# Substitutions in a nanobody against a PqqD family chaperone

The nanobody covers a largely helical surface of its target, a bacterial PqqD family chaperone of lasso peptide biosynthesis. This surface mixes nonpolar side chains with acidic ones and includes a short stretch of loop.

Target sequence: MDGEKVMLNIEKGKYYNLGELGGSIWDLMIEPITFDQLVNKLLTQYDVDKEVCVVQVTDFLTQLNDEGLMKIVDNRNS

Starting nanobody: DVQLQASGGGSVQAGGSLRLSCVASQNIFSLAGMGWYRQVPGSQRERVALIHDDVTHLAGSVEGRFTISRDNAKNSIYLQMNNLKPEDSAVYYCRAISYTSYWGQGTQVTVSS

The predicted pose of the binder on its target:
Amino acid sequence: MDGEKVMLNIEKGKYYNLGELGGSIWDLMIEPITFDQLVNKLLTQYDVDKEVCVVQVTDFLTQLNDEGLMKIVDNRNS
Amino acid sequence: DVQLQASGGGSVQAGGSLRLSCVASQNIFSLAGMGWYRQVPGSQRERVALIHDDVTHLAGSVEGRFTISRDNAKNSIYLQMNNLKPEDSAVYYCRAISYTSYWGQGTQVTVSS
Repeated sequence: MDGEKVMLNIEKGKYYNLGELGGSIWDLMIEPITFDQLVNKLLTQYDVDKEVCVVQVTDFLTQLNDEGLMKIVDNRNS
Repeated sequence: DVQLQASGGGSVQAGGSLRLSCVASQNIFSLAGMGWYRQVPGSQRERVALIHDDVTHLAGSVEGRFTISRDNAKNSIYLQMNNLKPEDSAVYYCRAISYTSYWGQGTQVTVSS
């Protein structure tokens, strides 16, 4: 189901459009992970072009940072 | 912490070229995605170029005119801007995005018709 958008409820009552890989990115971020590691793991799990993967990871992280949601990620990693 | 220093802006006539540079205080290229953004007054910053590893991506509005590149030895990324148009006038910022987002100081690009 390549190309499907993923909507996530990151905080109660809010839904975010996180791209086709967003759910998987969110799950991989349960543990500390670098940008390079995240891209490499996604390329192992999905038949997706590297450019598409890099763009979607960047968009996901940008949205989390710009919305002030990265603190939720930190809580999951503790 | 990590600091990004953007430079290379200036004033040019339409059709001209400029090259922007962004140097990082330390090597973060495996840790973060790197990109160039621009902002006109009253608008949100928009991404015009992205680079990670051997992958580059350009916004449609600048594709074919701009090129993003990097030099790992100098901890730097570059934006080569050719065939500049008045609508390219903006403050340009470099950004590193990971768990934390780092922004460079802006560098002004002004394109006169």

The structures are computed, so every effect on binding is a prediction rather than a measurement. Numbering runs sequentially along each chain, not by an antibody scheme. Each round modifies the best design so far and is compared with it.

## Round 1: H52R and T100S

With H52R and T100S, predicted affinity is far lower. In CDR2, His52 packs against target Phe35, Asp36 and Val54 and hydrogen-bonds to Asp36, while Thr100 in CDR3 only grazes target Asn65. The variant has no reliable pose, but arginine may fit poorly where the compact ring sits. The starting design stays.

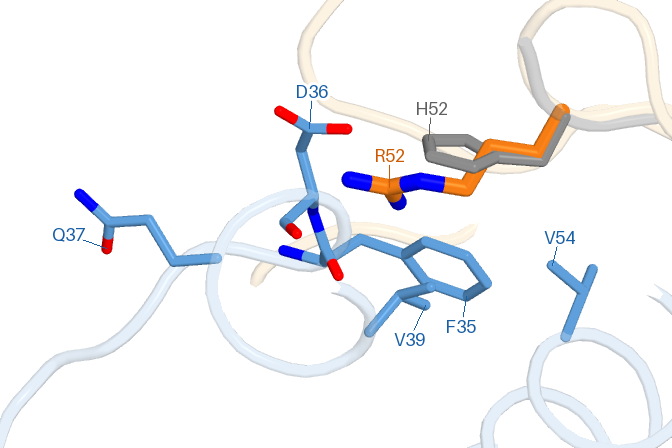
H52R overlaid on the earlier pose near target Phe35, Asp36 and Val54, with the old side chain gray, the new one orange and target residues blue. Each close-up shows one of several predicted models, with close polar atoms joined by dashes; the text goes by what most predictions agree on, which may be fewer bonds.

## Round 2: S98T and Y99F

S98T and Y99F lower predicted affinity. Both CDR3 positions still contact the target, with Thr98 keeping the backbone hydrogen bond to target Asn65. Phe99 packs against target Met29, Ile33, Leu61 and Met70 but loses tyrosine's hydrogen bond to the Ile33 backbone. That loss may contribute, and the pair is dropped.

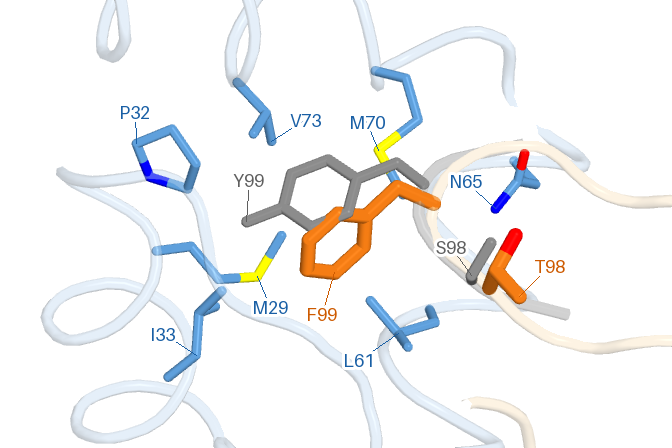
S98T and Y99F with target Met29, Ile33, Asn65 and Met70.

## Round 3: L31I and I97Y

Predicted affinity is lower with L31I and I97Y. In CDR1, Ile31 trades leucine's packing on target Thr34 for a backbone hydrogen bond with Asp36. Tyr97 reaches target Phe35 and Thr58 and hydrogen-bonds to Thr62, but binder Ser98 loses its bond to target Asn65. The larger ring may displace CDR3. Neither is kept.

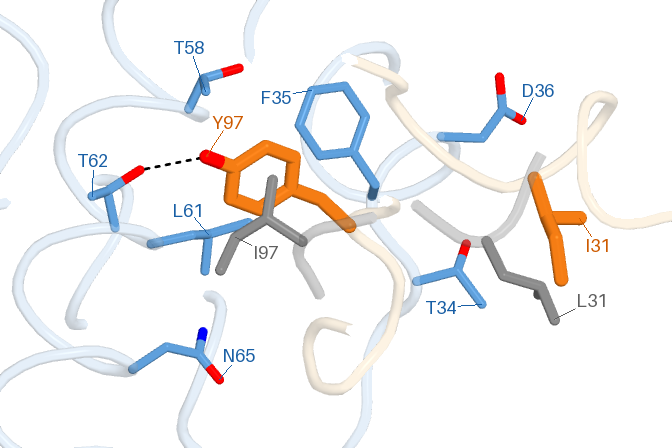
L31I and I97Y with target Thr34, Phe35, Thr58 and Thr62.

## Round 4: D53Y and V55L

D53Y and V55L give far lower predicted affinity and are discarded. In CDR2, Asp53 forms a salt bridge with target Lys50, and Val55 packs against target Lys50, Glu51 and Val54. No dependable pose emerges, so the lost charge and the added bulk both remain possible causes.

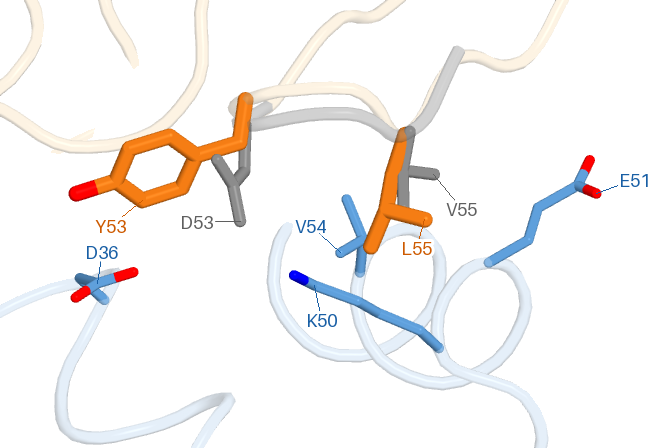
D53Y and V55L overlaid on the earlier pose near target Lys50, Glu51 and Val54.

## Round 5: H57K and S98G

H57K and S98G raise predicted affinity. In CDR2, Lys57 turns histidine's hydrogen bond with target Glu51 into a salt bridge, a plausible benefit beside an acidic residue. Gly98 keeps the backbone bond to target Asn65, while binder Tyr99 switches its hydrogen bond from target Ile33 to Asp74. Both substitutions carry forward.

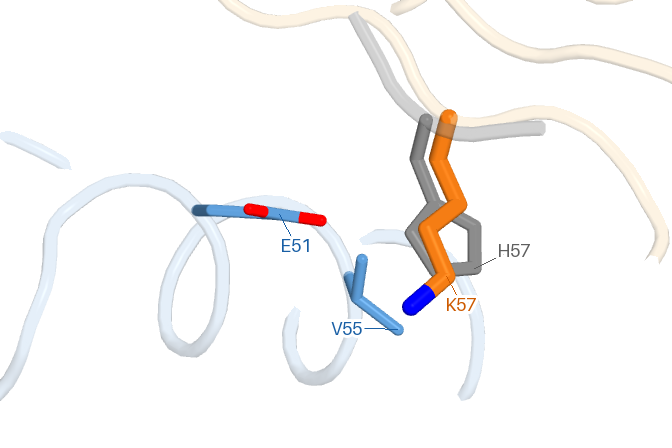
H57K with target Glu51 and Val55.

## Round 6: G98T and Y99P

With G98T and Y99P, predicted affinity is higher, and both are adopted. Thr98 now makes a backbone-to-backbone hydrogen bond with target Phe35. Pro99 gives up tyrosine's bond to target Asp74, packs against Met29, Leu61 and Met70, and takes over the backbone bond to Asn65. Proline may hold CDR3 in a suitable shape. Thr98 also appeared in round 2, so its value may depend on its neighbor.

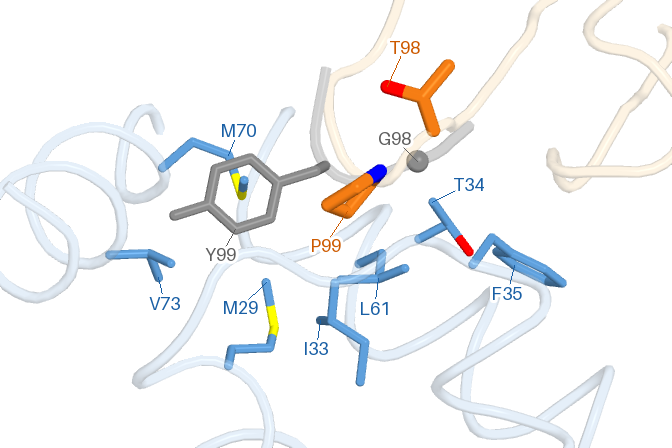
G98T and Y99P with target Met29, Phe35, Leu61 and Met70.

## Round 7: T98I and P99A

Predicted affinity is far lower after T98I and P99A, which are set aside. No reliable pose shows what becomes of the bonds to target Phe35 and Asn65. Alanine offers less nonpolar surface and rigidity than proline, and isoleucine lacks threonine's hydroxyl; either difference could matter.

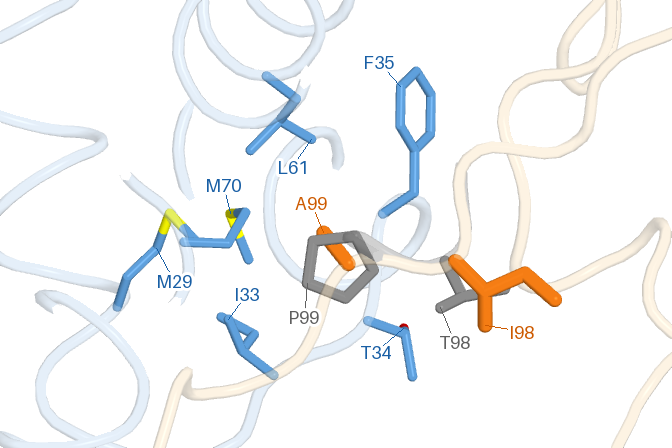
T98I and P99A overlaid on the earlier pose near target Met29, Phe35 and Leu61.

## Round 8: R95H and T100Y

R95H and T100Y give higher predicted affinity. Threonine barely reached the target, whereas Tyr100 packs against target Met70 and Asp74 and hydrogen-bonds to Asp74. At the base of CDR3, His95 abandons arginine's salt bridge with target Asp66, but binder framework Arg45 takes it over. Binder Leu31 also gains packing on target Thr34 and a backbone bond with Phe35. Both substitutions are retained, though their shares cannot be separated.

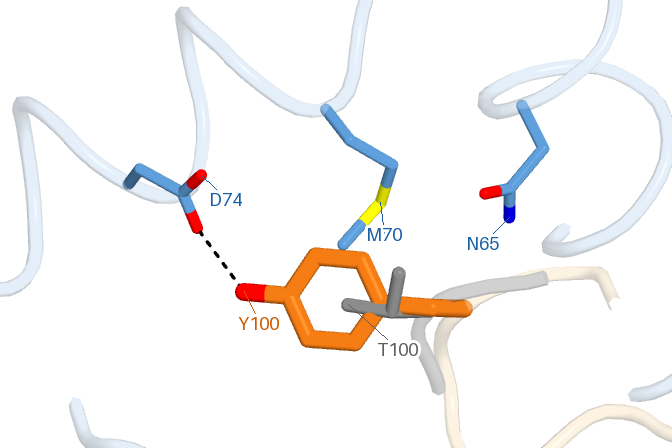
T100Y with target Asn65, Met70 and Asp74.

## Round 9: S30G and L31F

S30G and L31F leave predicted affinity essentially unchanged. Gly30, like serine, only brushes target Asp36. Phe31 reproduces leucine's packing on target Thr34 and its backbone bonds with Phe35 and Asp36, suggesting room for a ring here. The best design so far stands.

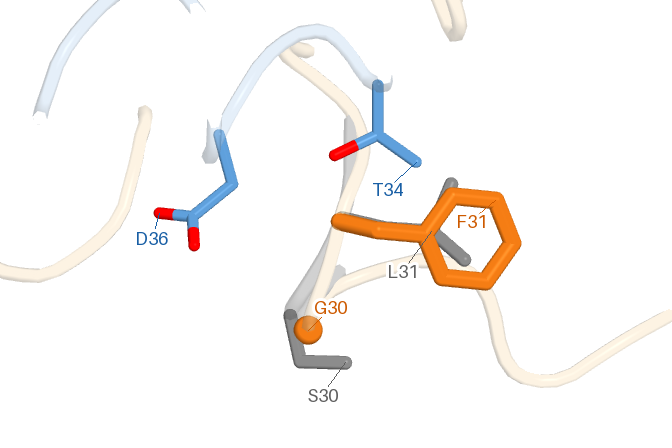
S30G and L31F with target Thr34 and Asp36.

## Round 10: H52E and S101Q

H52E and S101Q sharply lower predicted affinity and are not kept. Glutamate would put a negative charge beside target Asp36, while glutamine enlarges a CDR3 residue lying against target Asn65. Repulsion or crowding is plausible, but the pose is too uncertain to tell.

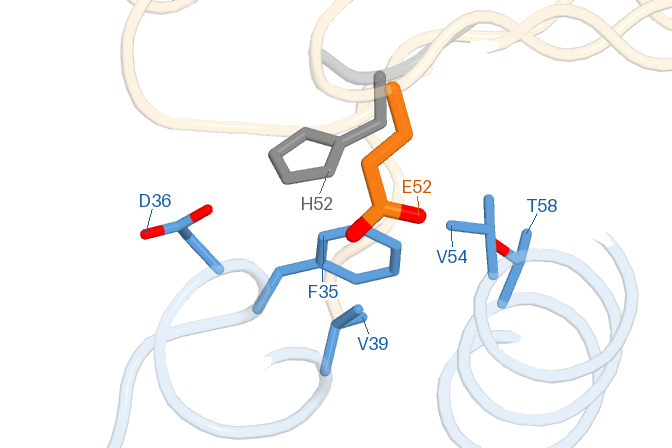
H52E overlaid on the earlier pose near target Phe35, Asp36 and Val54.

## Round 11: H52Y and P99Y

Predicted affinity is lower with H52Y and P99Y, and both are dropped. Tyr52 preserves histidine's contacts and adds target Val39. Tyr99 gains a hydrogen bond to target Asp74 but loses Leu61. Elsewhere, binder Leu31 loses target Thr34 and Phe35, and binder Tyr100 stops packing on Asp74. The larger rings may gain contacts at their neighbors' expense.

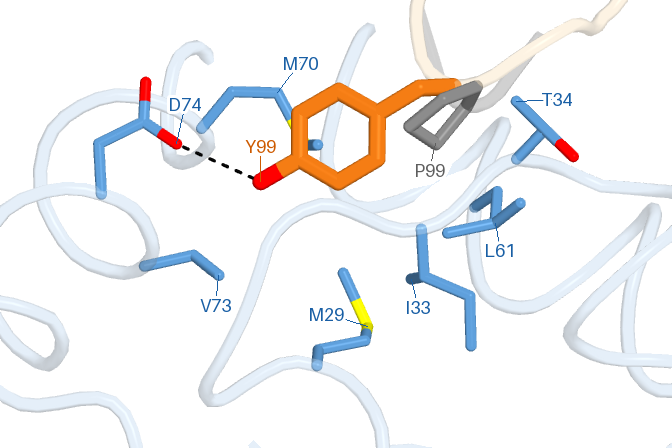
P99Y with target Met29, Leu61, Met70 and Asp74.

## Round 12: L31I and L50V

For L31I and L50V, predicted affinity is far lower. Ile31 loses the packing on target Thr34 and both backbone bonds, perhaps because it branches close to the backbone. In CDR2, the shorter Val50 still touches target Thr58 but no longer reaches target Val55. Both leucines stay.

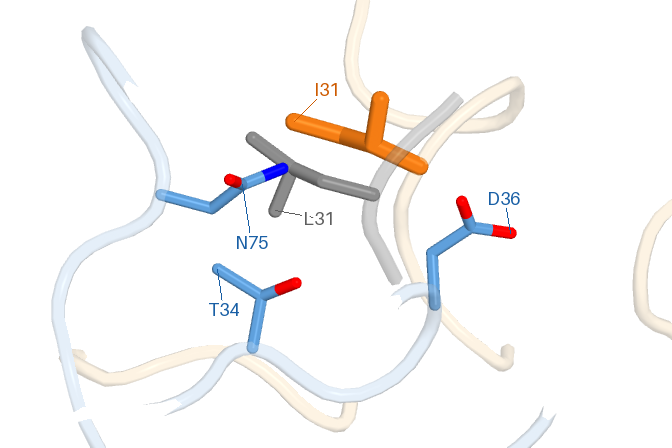
L31I with target Thr34 and Asp36.

## Round 13: S30G and S101P

S30G and S101P lower predicted affinity and are discarded. Gly30 remains peripheral, as in round 9, so suspicion falls on Pro101. It packs on target Asn65 but loses serine's backbone bond, consistent with proline's lack of an amide hydrogen. Binder Pro99 also loses target Asn65 and Leu61, and new contacts with target Thr34 and Thr62 apparently do not compensate.

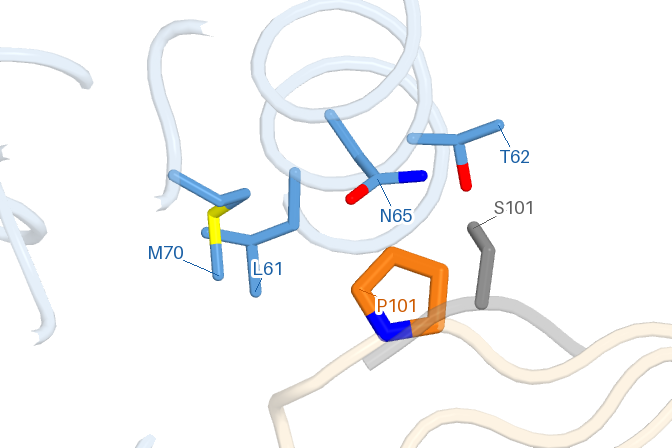
S101P with target Leu61, Thr62 and Asn65.

## Round 14: A32V and Y100L

With A32V and Y100L, predicted affinity is much lower. Leu100 keeps target Met70 but loses both the packing and the hydrogen bond with Asp74. In CDR1, Val32 only skims target Phe35, as alanine did, yet neighboring Leu31 loses target Thr34. Either substitution could be costly, and neither is kept.

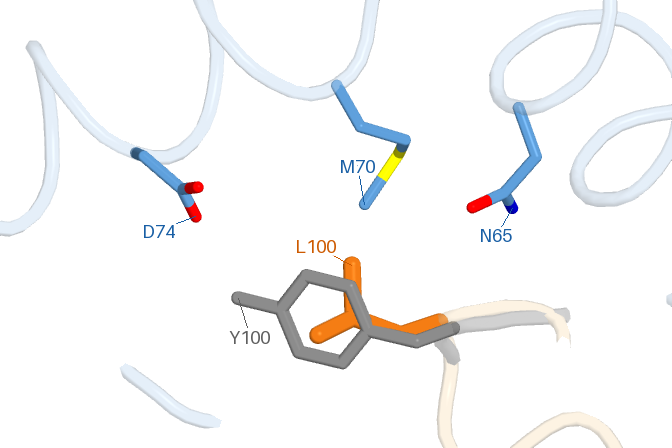
Y100L with target Asn65, Met70 and Asp74.

## Round 15: A32H and S101G

A32H and S101G give far lower predicted affinity, and the pair is dropped. Histidine adds bulk near target Phe35, while glycine removes the side chain beside target Asn65 and may loosen CDR3. Without a credible pose, these explanations remain conjecture.

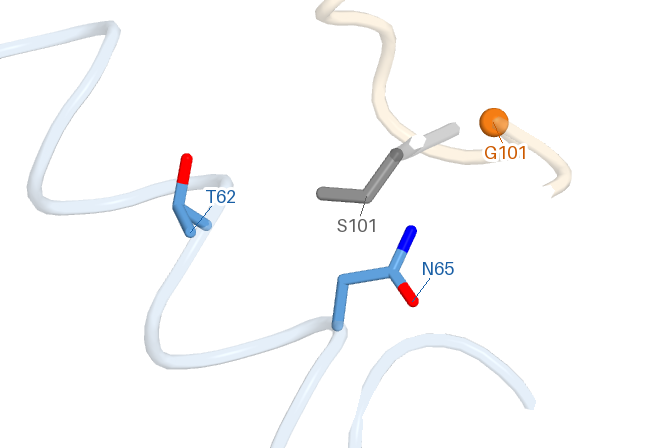
S101G with target Thr62 and Asn65.

## Round 16: L50W and T98Y

Predicted affinity is far lower with L50W and T98Y. Leu50 rests on target Val55 and Thr58, and Thr98 bonds to the backbone of target Phe35. Large rings could crowd either site, though no trustworthy pose confirms this. Neither carries forward.

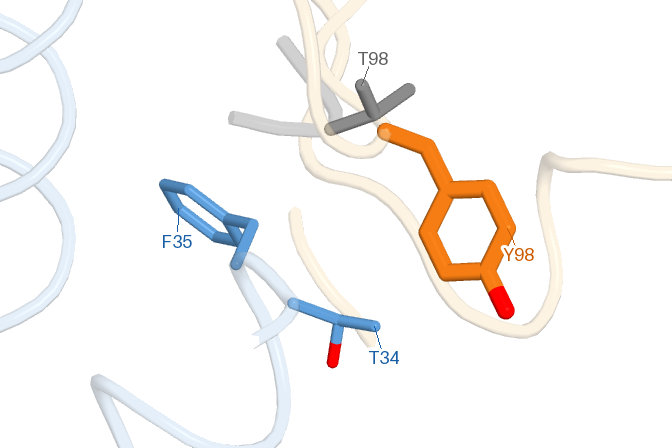
T98Y overlaid on the earlier pose near target Thr34 and Phe35.

## Round 17: H52Y and H95R

H52Y and H95R make predicted affinity far lower and are not adopted. Arg95 packs on target Thr62 and regains the salt bridge with Asp66, but binder Arg45 loses it. Tyr52 again reaches target Val39, and binder Leu31 again loses target Thr34 and Phe35. This repeat of round 11 suggests that tyrosine disturbs CDR1, although arginine may contribute.

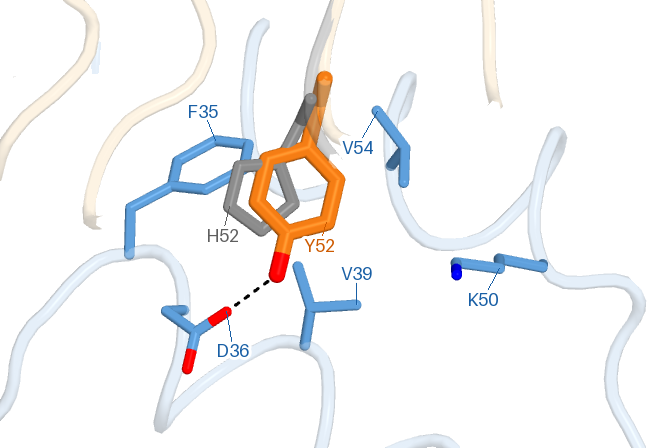
H52Y with target Phe35, Asp36, Val39 and Val54.

## The resulting design

The best design overall comes from round 8 and differs from the start by H57K, R95H, S98T, Y99P and T100Y. Its predicted affinity is far higher, and its interface is modeled with confidence.

Final nanobody: DVQLQASGGGSVQAGGSLRLSCVASQNIFSLAGMGWYRQVPGSQRERVALIHDDVTKLAGSVEGRFTISRDNAKNSIYLQMNNLKPEDSAVYYCHAITPYSYWGQGTQVTVSS

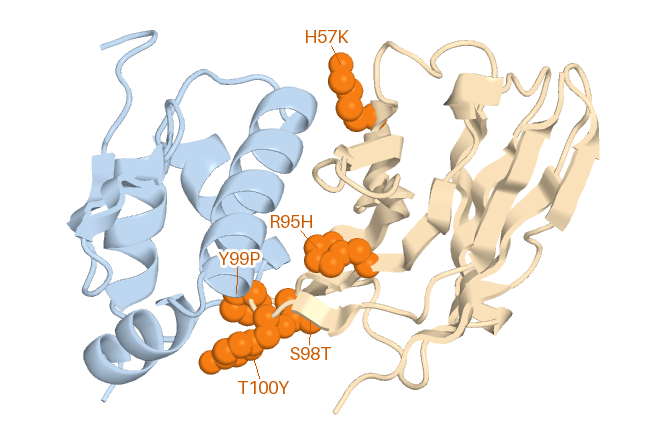
The final complex, with the target pale blue, the binder pale orange and side chains that differ from the start as orange spheres.

## What this target wants from a binder

The predictions favor complementary charges: binder Arg45, Arg47 and Lys57 face target Asp66, Asp59 and Glu51, respectively, while binder Asp53 and Asp54 meet target Lys50. They also favor moderate side chains in CDR2, with His52 against target Phe35 and Asp36, and Leu50 and Val55 along the target helix spanning Lys50 to Thr58.

In CDR3, the favored combination has histidine at 95, nonpolar Ile97 and Pro99 against target Leu61, and Tyr100 reaching target Met70 and Asp74. Backbone hydrogen bonds tie binder residues 31 and 98 to target Phe35, and 99 and 101 to target Asn65. Leucine or phenylalanine suits position 31, threonine 98 and serine 101.

Because substitutions came in pairs, individual cautions are tentative. The predictions discourage replacing His52 or Ser101, enlarging Ala32, placing isoleucine at 31, and adding large rings at 50, 97 or 98. Above all, they favor side chains that leave their neighbors' contacts intact.